# Mutations in a helical minibinder against a KTSC domain-containing protein

The surface covered by the binder lay on a KTSC domain-containing protein from Alphaproteobacteria. It comprised strands rich in aromatic residues, the neighbouring loops and N-terminal segment, and a helical edge bearing polar and charged side chains.

Target sequence: MPSSVIADYTYDDESETLFVRFRPSGRLYAYLEVLLETVAALDAATSKGRYFNARIRDAFAFVAIEPSDPISRP

Starting minibinder: MSEIEKILLKQLKEIDKILDEFLKYSKSGESKKLKEKYKKKFIESAKELEKKLNEVEKSEKIEDIKLNLDMFFSIVENQ

Predicted structure:
């Protein structure tokens, strides 16, 4: 379950946005227009990091979330 | 974790700091020279680490460092 690449992630279904925090830095990224079924597949994945890199990283637009942004939490 | 894995992880963390500087200067039009400086520094350091990662025995930790480094490249290229 815990990934050495992904520290945590949270999905907001209203905005269809997947927020992913990466190790080691803890930087937060918002992946846009990610469907709930993709998030469910990530939830079920044996390796979250491998699933993310294979299916999500290059498939969706994303933006970096600033540390000072209200959405970014340490 | 092996000694070589610890060294390579430390290099990844140093590259992460360079990425912080690149992103900081990517937001400011007045800092284009610094943005390009840190982009070049990132590319040099990241490619060196990538070469070293390809030369060591595969392990779960080495693969994780590669995945993180690939994400760093993606971030820089999206700027």
């Amino acid at each position: 379950m815990p990934s050495s690449v992904i520290a945590d992630y949270t999905y907001d279904d209203e905005s269809e946005t997947l927020f992913v925090r990466f190790r080691p830095s803890g930087r937060l990224y918002a992946y846009l227009e990610v469907l709930l079924e993709t998030v469910a597949a990530l939830d079920a994945a044996t390796s979250k990091g491998r699933y993310f890199n294979a299916r999500i990283r290059d498939a969706f637009a994303f933006v970096a979330i600033e540390p000072s942004d209200p959405i970014s939490r340490p | 974790m092996s000694e070589i894995e610890k060294i390579l992880l430390k290099q990844l963390k140093e590259i992460d700091k360079i990425l912080d500087e690149f992103l900081k200067y990517s937001k400011s039009g007045e800092s284009k020279k610094l943005k390009e400086k840190y982009k070049k520094k990132f590319i040099e350091s990241a490619k060196e680490l990538e070469k070293k990662l390809n030369e060591v025995e595969k392990s779960e930790k080495i693969e994780d460092i590669k995945l993180n480094l690939d994400m760093f490249f993606s971030i820089v290229e999206n700027q």

All structures and binding effects described here were computed, not measured. Each variant was made from, and compared with, the best design so far, called the template.

## L12D

L12D, in helix 1, was predicted to diminish binding. It exchanged a hydrophobic side chain for a carboxylate, but neither the starting design nor the variant could be placed reliably on the target, so contacts offered no explanation.

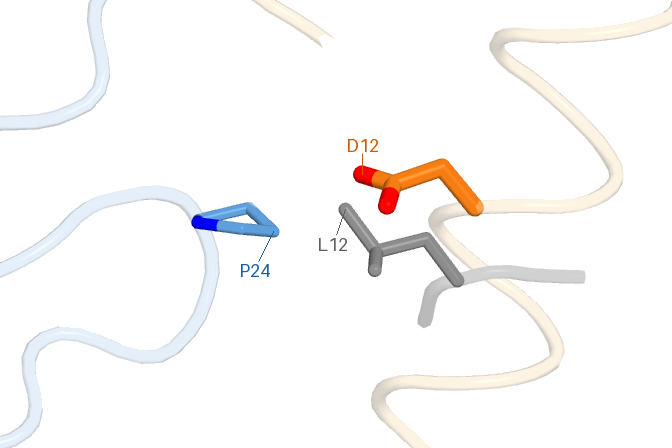
L12D is shown near target Pro24, with the old side chain in gray, the new one in orange and the target in blue. Here and below, any dashes link polar atoms that lie close in one sampled model; the text follows the consensus of the predictions, so the two can differ.

## I75G

With I75G, in helix 3, the modelled interaction became weaker. The binding mode remained unresolved, although glycine offers no side chain for packing and generally destabilizes helices.

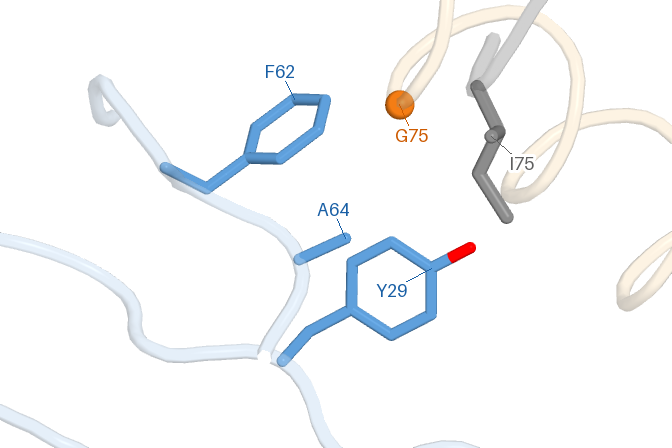
I75G is shown with target Tyr29, Phe62 and Ala64.

## K13A and M71S

K13A in helix 1 and M71S in helix 3 together diminished predicted binding. Both shortened long side chains, and without a dependable complex neither could be singled out.

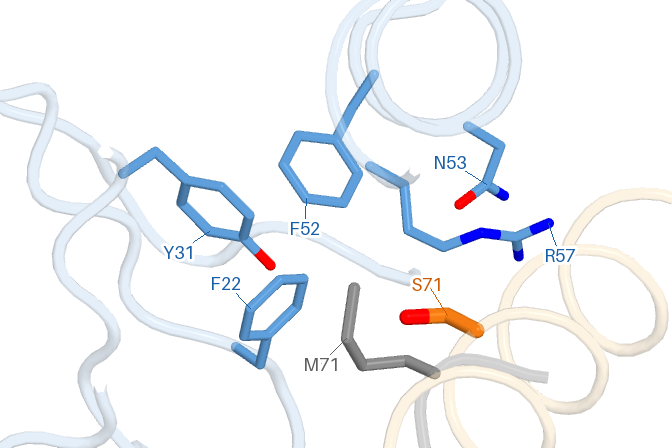
M71S is shown with target Phe22, Tyr31, Phe52, Asn53 and Arg57.

## D16S and L67E

Pairing D16S with L67E weakened the modelled interaction. Helix 1 lost a negative charge and helix 3 gained one in place of a leucine, but the binder's position stayed uncertain.

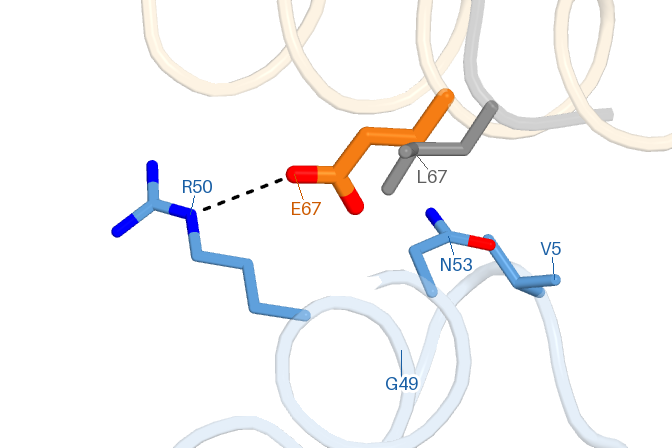
L67E appears with target Val5, Gly49, Arg50 and Asn53.

## D16Q and L23V

The helix 1 mutations D16Q and L23V were predicted to diminish binding. No trustworthy contacts emerged; the lost charge or valine's lower helix propensity might have contributed.

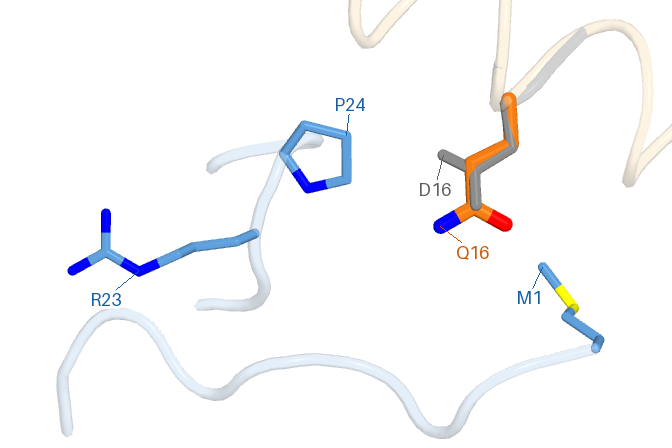
D16Q is shown with target Met1, Arg23 and Pro24, the old binder overlaid on the new pose.

## D16A

D16A alone also weakened the modelled interaction, again without a settled binding mode. Because alanine suits helices, the loss hinted at some value in this helix 1 carboxylate.

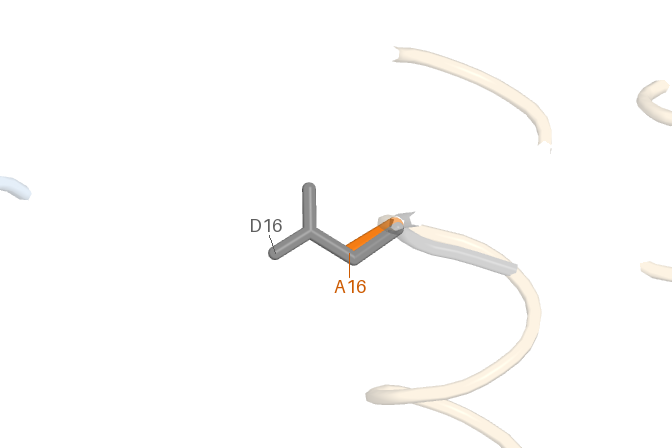
D16A is shown with the old binder overlaid on the new pose and no target residue near enough to draw.

## D64L

Predicted binding diminished with D64L, which made an acidic position in helix 3 hydrophobic. The complex was too uncertain to reveal why.

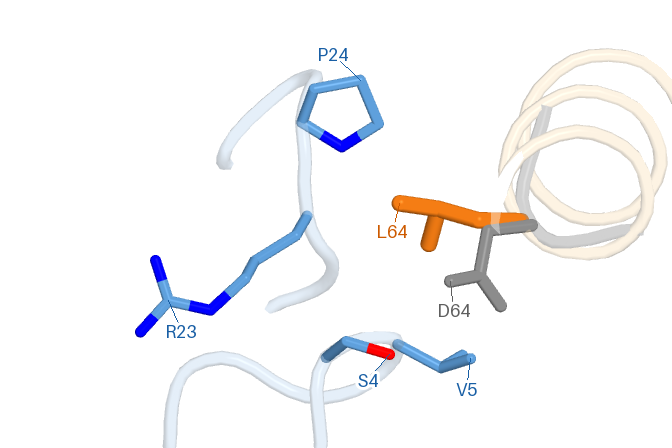
D64L appears with target Ser4, Val5, Arg23 and Pro24, the old binder overlaid on the new pose.

## S74R

S74R, in helix 3, was predicted to boost binding, and the binder now adopted a well-defined position. Its Arg74 formed a salt bridge with target Asp58, hydrogen-bonded to the backbone of Arg57, and lay against Arg57 and Phe62. Arginine's reach and charge probably anchored the helix in a way serine could not, outweighing repulsion from the nearby Arg57 side chain. This variant became the template.

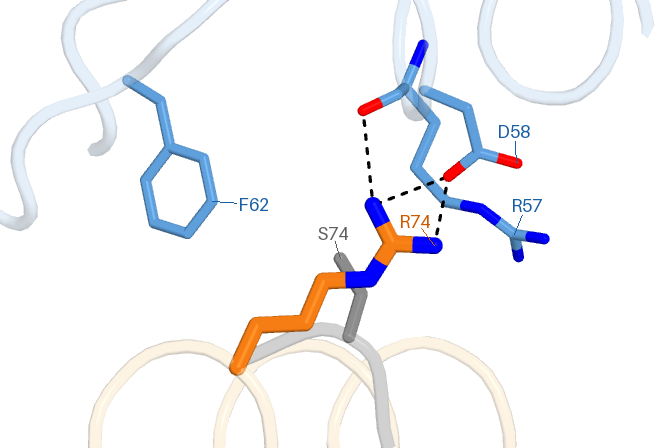
S74R is shown with target Arg57, Asp58 and Phe62.

## D20F

The modelled interaction grew weaker with D20F, in helix 1. Binder Asp20 had formed a salt bridge with target Arg27, which phenylalanine cannot make. The variant no longer had a reliable placement, suggesting that the charge pair helped to orient the binder.

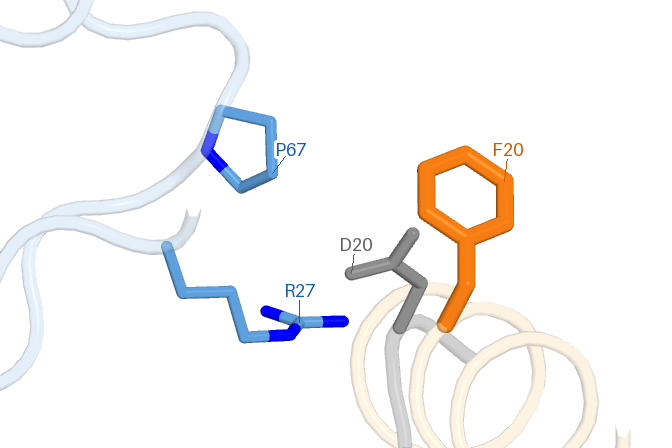
D20F appears with target Arg27 and Pro67.

## K24Y and L67M

K24Y in helix 1, combined with L67M in helix 3, was predicted to diminish binding. Neither lysine nor tyrosine at position 24 touched the target consistently. Met67 retained leucine's contacts with target Val5, Phe22 and Arg57 and added Asn53, so the contacts did not account for the decline.

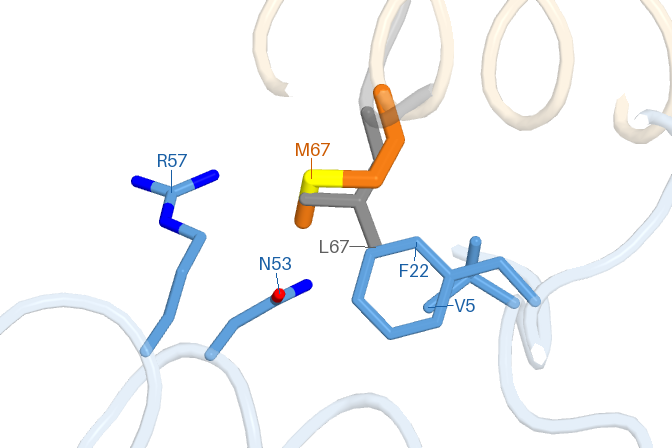
L67M is shown with target Val5, Phe22, Asn53 and Arg57.

## L67M and F72Y

L67M combined with F72Y, both in helix 3, made the modelled interaction stronger. Met67 lay against target Val5 and Asn53, giving up leucine's contacts with Phe22 and Arg57. Binder Phe72 had rested on target Ser25 and Arg27, whereas Tyr72 only grazed these and Tyr29.

Elsewhere, binder Asp64 gained hydrogen bonds to target Ser3 and the backbone of Ser4 and Val5, while binder Leu12 and Asn68 lost their packing against target Pro24. The benefit may have come from better seating on the target's N-terminal segment, though neither mutation was tested alone. Both entered the template.

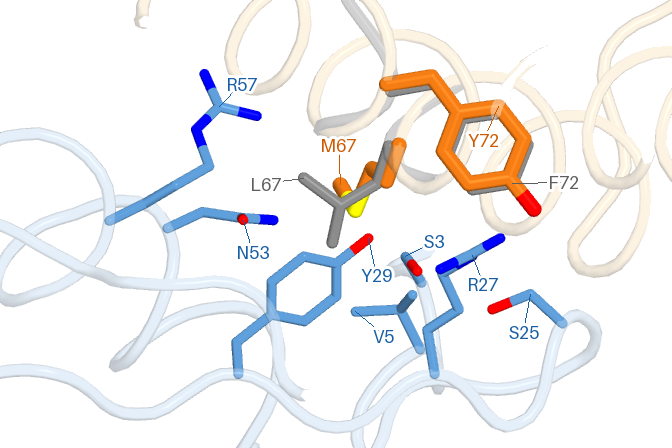
L67M and F72Y appear with target Ser3, Val5, Ser25, Arg27, Tyr29, Asn53 and Arg57.

## E21Y

E21Y, in helix 1, diminished predicted binding. Neither side chain made lasting contact with the target, leaving the result unexplained at the interface.

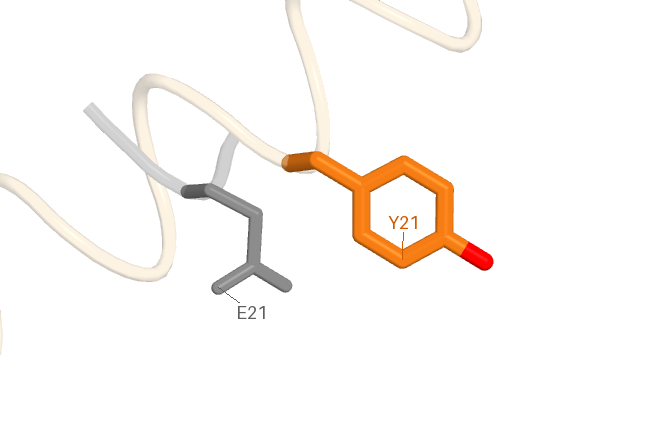
E21Y is shown with no target residue close enough to draw.

## N68S and I75Y

The helix 3 pair N68S and I75Y weakened the modelled interaction. Ser68 kept asparagine's hydrogen bond to the backbone of target Arg23 but lost the bond to Ser25 and the contact with Phe22. Tyr75 preserved isoleucine's packing against target Tyr29 and Ala64, adding contact with Arg27 and a hydrogen bond to the Ile65 backbone.

The binder also shifted. Its Leu12, Asp16 and Met67 gained contacts with target Pro24, Ser25 and Phe52, respectively, while its Leu9 left Pro24 and its Asp64 lost hydrogen bonds to target Ser3 and the Ser4 backbone. The new contacts apparently did not compensate for the disrupted polar network.

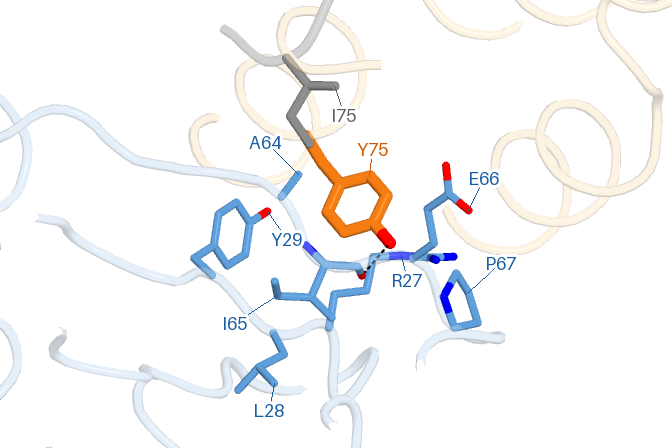
I75Y is shown with target Arg27, Leu28, Tyr29, Ala64, Ile65, Glu66 and Pro67.

## Y72S

Y72S, in helix 3, was predicted to diminish binding sharply. Although binder Tyr72 had only brushed target Ser25, Arg27 and Tyr29, the complex became ill-defined with serine. Such light contacts hardly explained the loss; the ring may have supported the binder's own structure.

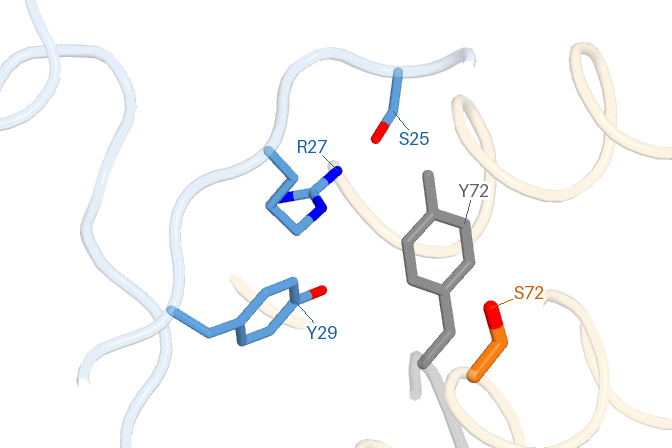
Y72S appears with target Ser25, Arg27 and Tyr29.

## E63N and Y72M

With E63N and Y72M, both in helix 3, the modelled interaction became much weaker. Binder Glu63 had made only glancing contact with target Met1 and Ser3, and the variant could not be positioned reliably. The result fitted a preference for an aromatic ring at position 72, although E63N may have contributed.

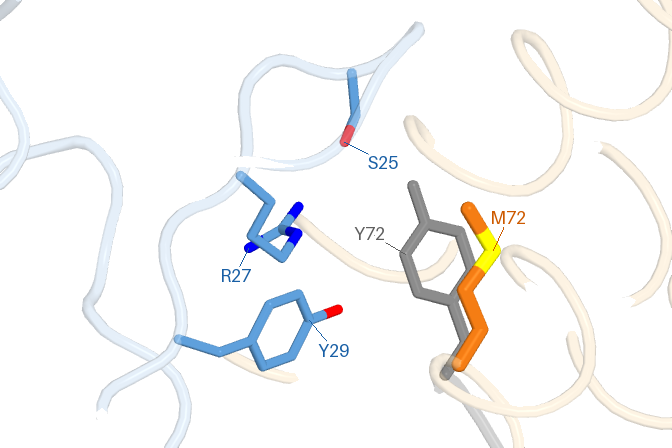
Y72M is shown with target Ser25, Arg27 and Tyr29.

## N78Q

N78Q, near the end of helix 3, was predicted to boost binding. Asn78 had scarcely reached target Phe62, whereas Gln78 packed against it and hydrogen-bonded to its backbone. The extra methylene plausibly brought the amide within range, and the mutation was retained.

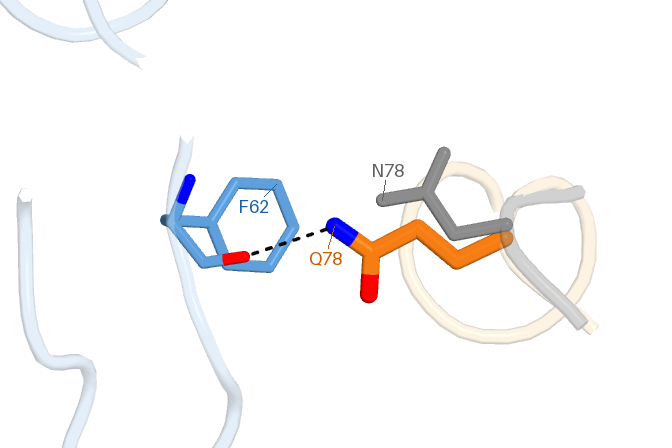
N78Q is shown with target Phe62.

## The design with L67M, F72Y, S74R and N78Q

The N78Q variant was the best overall, with a modelled interaction far stronger than that of the starting design and a confidently predicted interface.

Final sequence: MSEIEKILLKQLKEIDKILDEFLKYSKSGESKKLKEKYKKKFIESAKELEKKLNEVEKSEKIEDIKMNLDMYFRIVEQQ

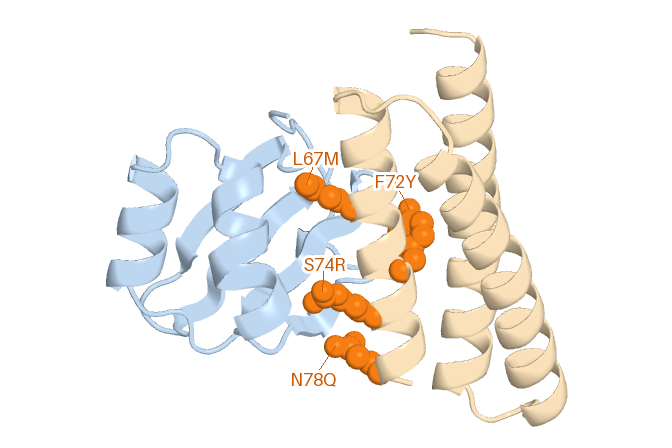
The whole final complex is shown with the target in pale blue, the binder in pale orange and the side chains that differ from the start as orange spheres.

## What the predictions favored

Helix 3 carried most of the interface. At its C-terminal end, the predictions favored long polar side chains: arginine at position 74, reaching target Asp58 and the Arg57 backbone, and glutamine at 78, reaching Phe62. In the middle, hydrophobic Met67, Met71 and Ile75 covered target Val5, Phe22, Tyr29, Phe62 and Ala64. Binder Asp64 hydrogen-bonded to the target's N-terminal segment, Asn68 to target Arg23 and Ser25, and Asp70, which was never varied, paired with target Arg57. Position 72 appeared to need an aromatic ring despite its light contact.

Helix 1 supplied complementary charges, with Asp16 and Asp20 engaging target Arg27, and Lys27 engaging target Glu66.

The predictions disfavored removing the acids at binder positions 16, 20 and 64, stripping the side chain from 75, or losing the ring at 72. New aromatics in helix 1 brought no gain. Glutamate at 67, serine at 68 or 71, and tyrosine at 75 also appeared unfavorable, though each was tested only alongside another mutation.